Engineer: A phenylalanine juts from a helix of the target, the transcription factor Pcc1 from Nitrososphaeria, beside an exposed strand.

The target sequence is: MQKDPDICIDTKIVIECKDEKDVQTIFKTLNPDNKEFPKGLEMEVQTNRTQFLLKVAFRDNNGEKNNINTLINTIEEIMEHIAIIKEVTKID

The starting nanobody is: QVQLVESGGGLVQAGGSLRLSCAVSGRTSLLLGAGWFRQAPGKEREFVATIMWVGDRTLYADSVKGRFTISRDTAKNMVFLQMNSLKIEDTALYYCAVSNTYTQRGSGWTPPMDYWGQGTQVTVSS

How do they meet?

Analyst: The structures are computed, and every statement about binding is a prediction from them rather than a measurement. Numbering is sequential along each chain, with no antibody scheme. The phenylalanine is target Phe27, surrounded by binder Leu32, Met52, Val54 and Tyr102. The binder's CDR1 loop also meets target Glu20 and Gln24, while CDR3 pairs its backbone with the target strand at Met43, Val45 and Thr47.

Engineer: What does binder Thr103 to Glu, in CDR3, do?

Analyst: It is predicted to impair binding severely. Thr103 only grazes target Glu42, Met43 and Glu44, and the mutant has no reliable placement on the target. A negative charge beside two glutamates plausibly causes repulsion. Thr103 stays.

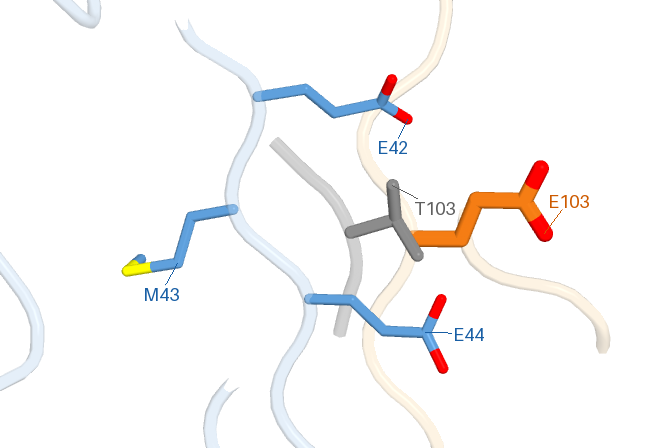
Thr103 to Glu is laid onto the earlier pose, with the old side chain gray, the new one orange and target Glu42, Met43 and Glu44 blue. The close-ups each come from a single predicted structure, whose polar contacts are dashed; the text goes by what most predictions agree on, which may be fewer bonds.

Engineer: And binder Met52 to Gln, in CDR2?

Analyst: The modelled interaction gets stronger. Met52 rests against target Phe27, whereas Gln52 only brushes Phe27 and Asn31. Meanwhile, binder Leu32 gains target Val45, and binder Val54 moves from target Lys28 to Gln24, so the benefit may come from how the neighbors settle. This becomes the best design so far.

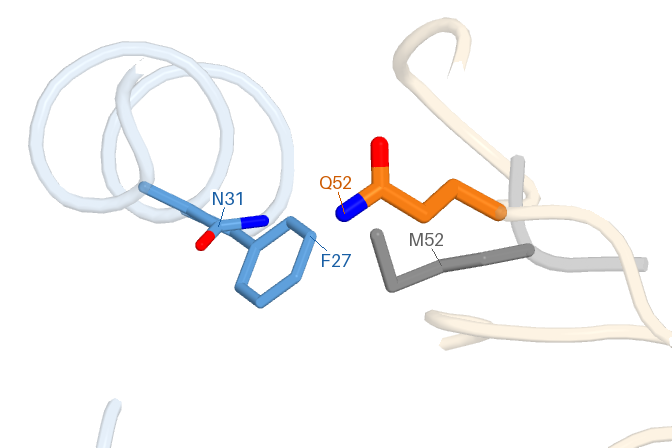
Met52 to Gln is shown with target Phe27 and Asn31.

Engineer: With Gln52 in place, what about binder Leu32 to Pro, in CDR1?

Analyst: That is predicted to diminish binding greatly. Leu32 nestles among target Phe27, Val45 and Thr47, bridging helix and strand. With proline, no dependable pose emerges. Its ring has less reach and restricts the backbone, either of which could spoil the fit.

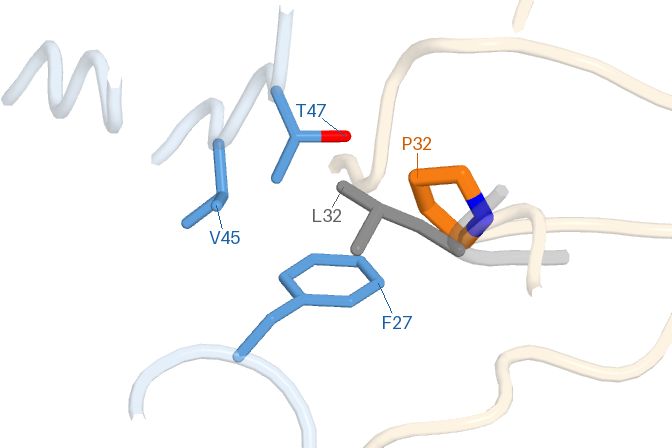
Leu32 to Pro appears beside target Phe27, Val45 and Thr47.

Engineer: How does its neighbor fare, binder Leu31 to Glu?

Analyst: The modelled interaction gets much weaker. Leu31 hydrogen-bonds to target Gln24 through its backbone, which glutamate could also do, yet the mutant cannot be placed with confidence. That contact does not explain the loss.

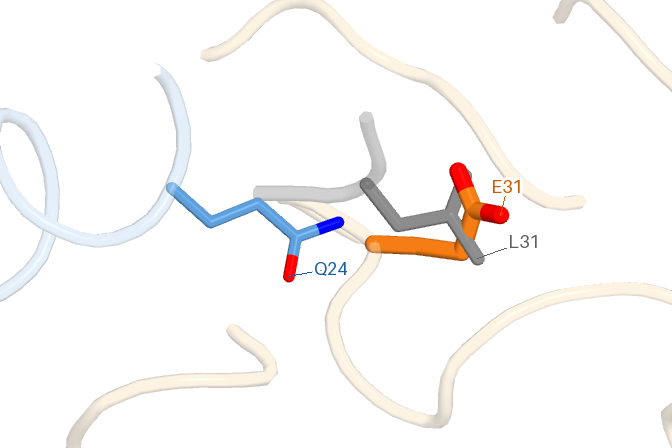
Leu31 to Glu is drawn with target Gln24.

Engineer: What happens with binder Leu32 to Phe?

Analyst: This substitution is predicted to impair binding sharply. No trustworthy arrangement replaces leucine's contacts with target Phe27, Val45 and Thr47. Being hydrophobic is apparently not enough, and a flat ring may fit poorly where a branched side chain sits.

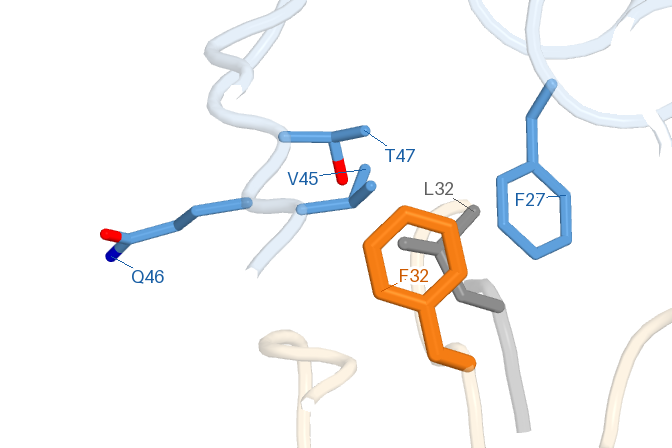
Leu32 to Phe is shown near target Phe27, Val45, Gln46 and Thr47.

Engineer: And binder Leu30 to Phe, also in CDR1?

Analyst: Predicted binding is about unchanged. Leu30 touches target Glu20, Val23, Thr47, Asn48 and Arg49, while phenylalanine keeps only the packing and backbone hydrogen bond with Thr47. Binder Val54 also loses target Phe27. New hydrogen bonds from binder Gln52 and Tyr102 to target Asp33 may compensate. The substitution is not carried forward.

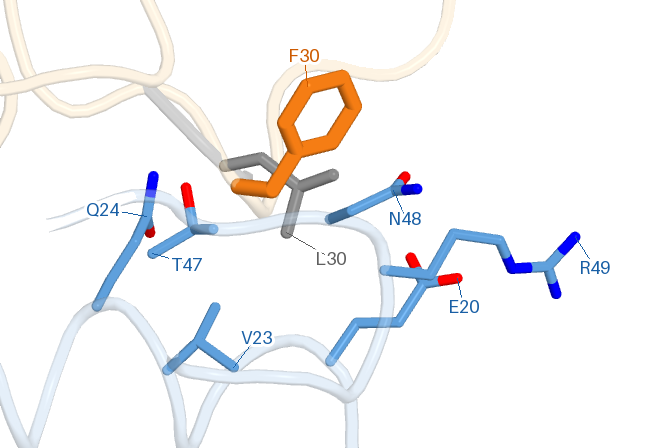
Leu30 to Phe appears among target Glu20, Val23, Gln24, Thr47, Asn48 and Arg49.

Engineer: Back in CDR3, what about binder Gln104 to Leu?

Analyst: It is predicted to diminish binding. The backbone hydrogen bond to target Met43 survives, but the side chain leaves target Phe37 to lean on Met43. Binder Tyr102 loses its own contact with Met43, and binder Thr101 loses target Gln46. Leucine seems to gain its contact at its neighbors' expense.

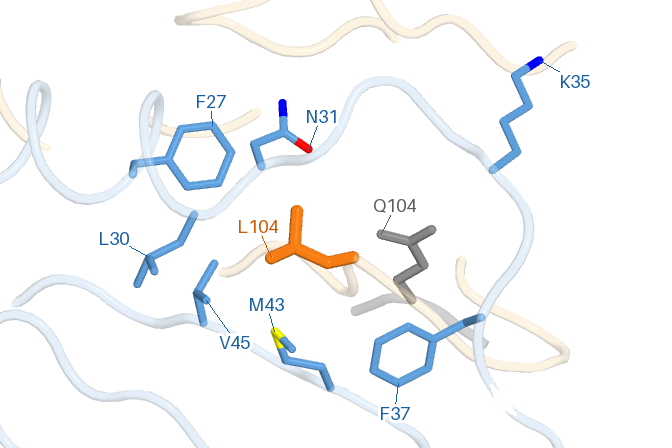
Gln104 to Leu is drawn with target residues including Phe27, Lys35, Phe37 and Met43.

Engineer: What does binder Thr101 to Gln do?

Analyst: The modelled interaction gets weaker. Threonine lies across target Glu44 and Gln46 on the strand. Glutamine keeps Gln46 and hydrogen-bonds to it but gives up Glu44, and binder Val54 slips from target Phe27 to Lys28. The new bond apparently does not repay the lost packing.

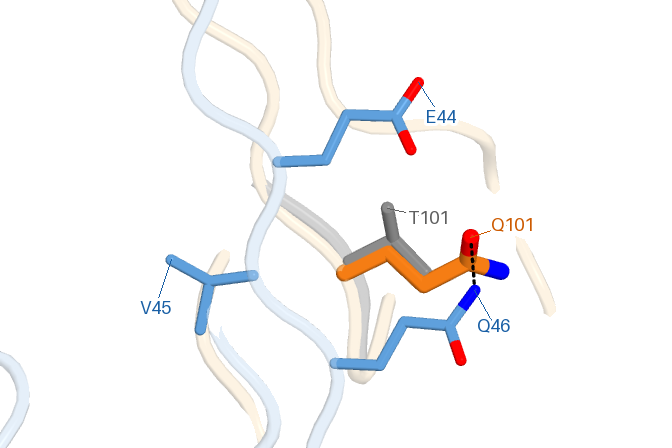
Thr101 to Gln is shown against target Glu44, Val45 and Gln46.

Engineer: And binder Gly106 to Tyr, further along the loop?

Analyst: That is predicted to impair binding. Glycine makes a backbone-to-backbone hydrogen bond with target Phe37, and tyrosine trades it for contact with target Lys39. Having no side chain probably lets the loop approach closely here.

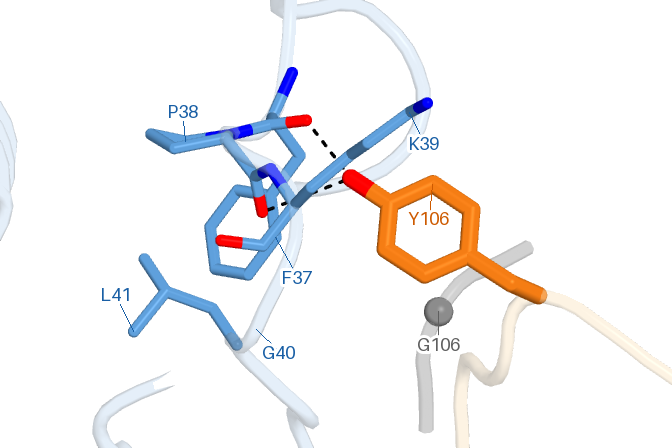
Gly106 to Tyr is shown with the old binder laid onto the new pose, beside target Phe37 through Leu41.

Engineer: What about binder Pro111 to Phe, also in CDR3?

Analyst: It is predicted to boost binding. Neither residue touches the target consistently, so the effect is presumably indirect, perhaps through loop shape. Binder Tyr102 gains packing and a hydrogen bond with target Asn31, although binder Thr28 loses its backbone bond to target Gln24 and binder Val54 shifts from target Phe27 to Lys28. Phe111 joins Gln52 in the best design so far.

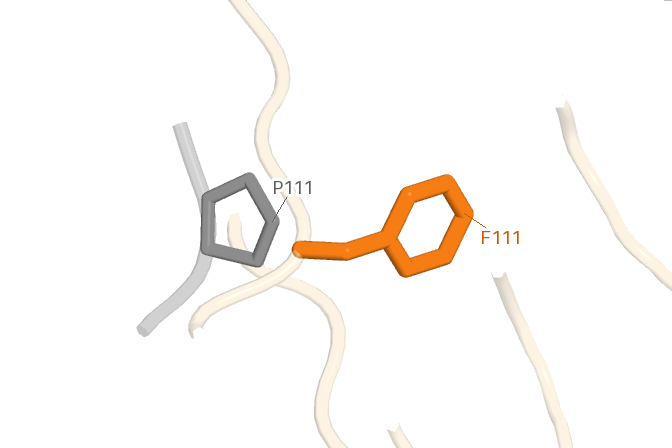
Pro111 to Phe is shown with no target residue near enough to draw.

Engineer: On that background, how does binder Leu32 to Trp fare?

Analyst: The modelled interaction gets far weaker. Tryptophan still reaches target Phe27 and Val45 but loses Thr47. Binder Ser29 loses its hydrogen bond to target Glu20, and binder Leu30 leaves target Glu20 and Asn48 for Gln24. The bulky ring seems to push CDR1 out of position.

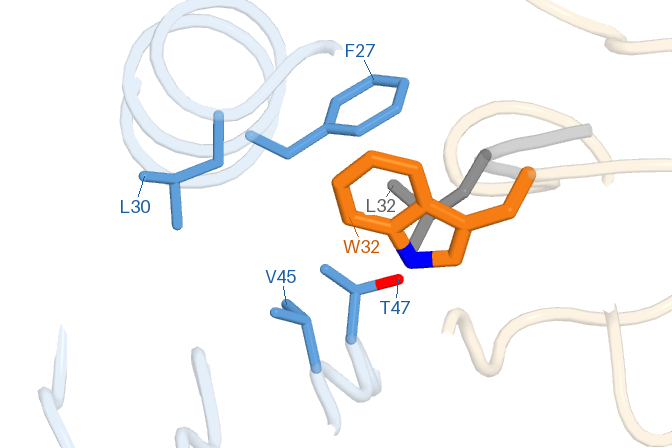
Leu32 to Trp appears with target Phe27, Leu30, Val45 and Thr47.

Engineer: And binder Leu30 to Asn?

Analyst: This substitution is predicted to improve binding. Asparagine lets go of target Glu20 and Val23, keeps Thr47, Asn48 and Arg49, and adds a hydrogen bond to the Arg49 backbone. Binder Arg27 now rests on that arginine, while binder Thr28 regains target Gln24 and binder Val54 regains target Phe27. A small amide plausibly suits this strand end, offering a bond that leucine and phenylalanine side chains cannot make. Asn30 is carried forward.

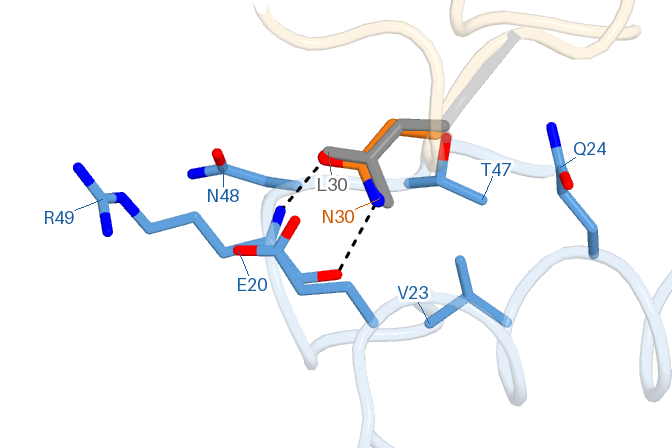
Leu30 to Asn is drawn among target Glu20, Val23, Gln24, Thr47, Asn48 and Arg49.

Engineer: What does binder Leu32 to Gly do?

Analyst: It is predicted to diminish binding drastically compared with the best design so far. Glycine has nothing to put against target Phe27, Val45 and Thr47, and the mutant finds no convincing pose. Together with proline and the aromatic residues, this suggests a space matched to leucine's size and shape.

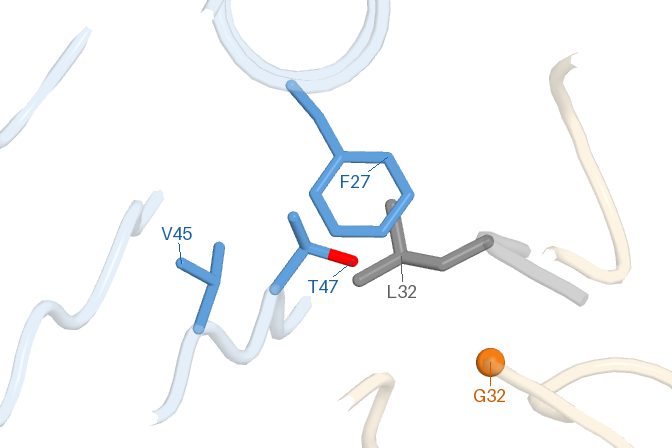
Leu32 to Gly is shown beside target Phe27, Val45 and Thr47.

Engineer: What about binder Tyr102 to Ser, in CDR3?

Analyst: The modelled interaction weakens greatly. Serine keeps the backbone pairing with target Val45 and some contact with Phe27, but loses target Met43 and both the packing and hydrogen bond with Asn31. It has a hydroxyl too, but probably cannot span helix and strand without the ring.

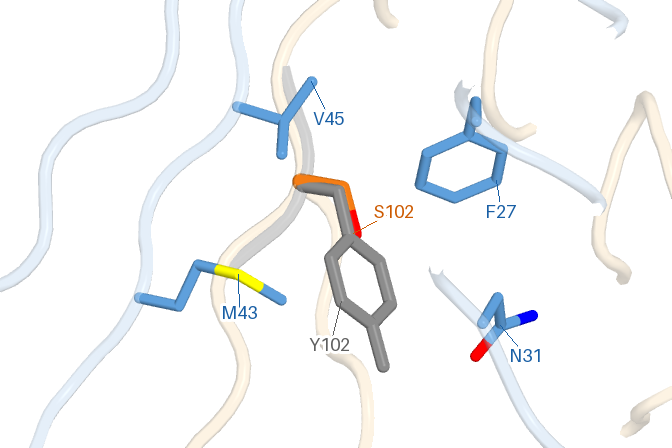
Tyr102 to Ser appears with target Phe27, Asn31, Met43 and Val45.

Engineer: And binder Arg105 to Tyr?

Analyst: Predicted binding stays roughly level. Arginine forms a salt bridge with target Glu42. Tyrosine gives that up, lies against target Gly40, Leu41, Glu42 and Arg59, and hydrogen-bonds to Asn61 and the backbone of Asp60. The wider contact looks like an even trade for the charge pair, and Arg105 stays.

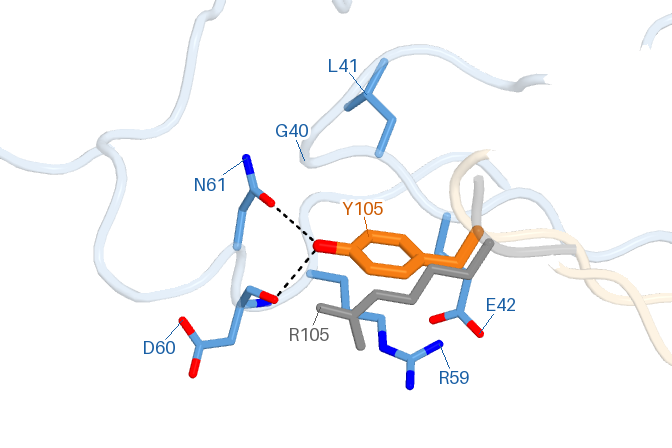
Arg105 to Tyr is drawn with target Gly40, Leu41, Glu42, Arg59, Asp60 and Asn61.

Engineer: How does binder Tyr102 to Asn fare?

Analyst: It is predicted to impair binding heavily. Tyrosine engages target Phe27, Asn31, Met43 and Val45, whereas this mutant has no reliable bound position. As with serine, a short polar side chain seems unable to replace the ring.

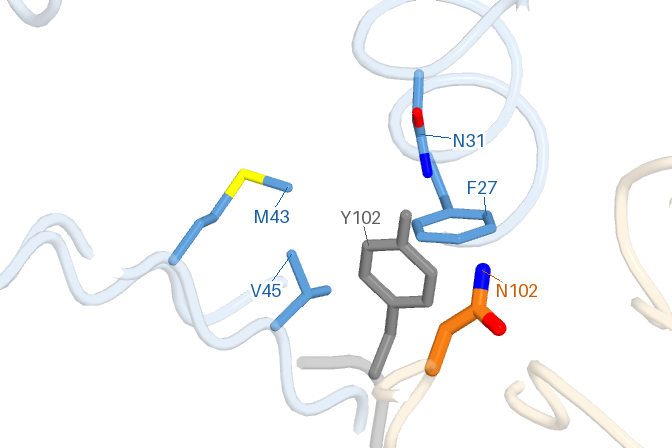
Tyr102 to Asn is laid onto the earlier pose beside target Phe27, Asn31, Met43 and Val45.

Engineer: Which design comes out best overall?

Analyst: The one combining Leu30 to Asn, Met52 to Gln and Pro111 to Phe. It is predicted to bind far better than the starting nanobody, though confidence in its modelled interface is moderate.

Its sequence is: QVQLVESGGGLVQAGGSLRLSCAVSGRTSNLLGAGWFRQAPGKEREFVATIQWVGDRTLYADSVKGRFTISRDTAKNMVFLQMNSLKIEDTALYYCAVSNTYTQRGSGWTFPMDYWGQGTQVTVSS

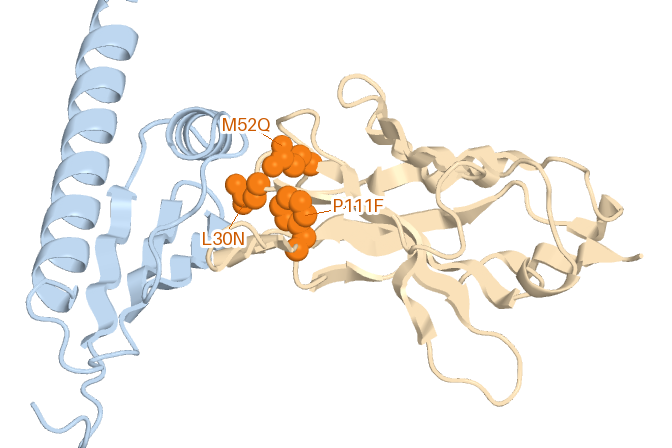
The whole final complex shows the target in pale blue and the binder in pale orange, with side chains that differ from the start as orange spheres.

Engineer: So what does this target want from a binder?

Analyst: The predictions favor a close fit around target Phe27, with a branched hydrophobic leucine at binder position 32 and a tyrosine at 102 that reaches target Asn31 and Met43. Alongside, the backbones of binder Asn100, Tyr102 and Gln104 pair with the target strand, supported by compact Thr101, while Gln104 and Gly106 hold target Phe37. In CDR1, binder Arg27 and Ser29 engage target Glu20, and the loop's backbone bonds to target Gln24.

Around that core, the predictions favor amides at binder positions 30 and 52 and phenylalanine at 111, away from the interface, while 105 accepts arginine or tyrosine. They argue against glutamate at 31 or 103, aromatic rings, proline or glycine at 32, and short polar residues at 102. They also disfavor Gln101, Leu104 and Tyr106, each of which gains a contact by giving up an existing one.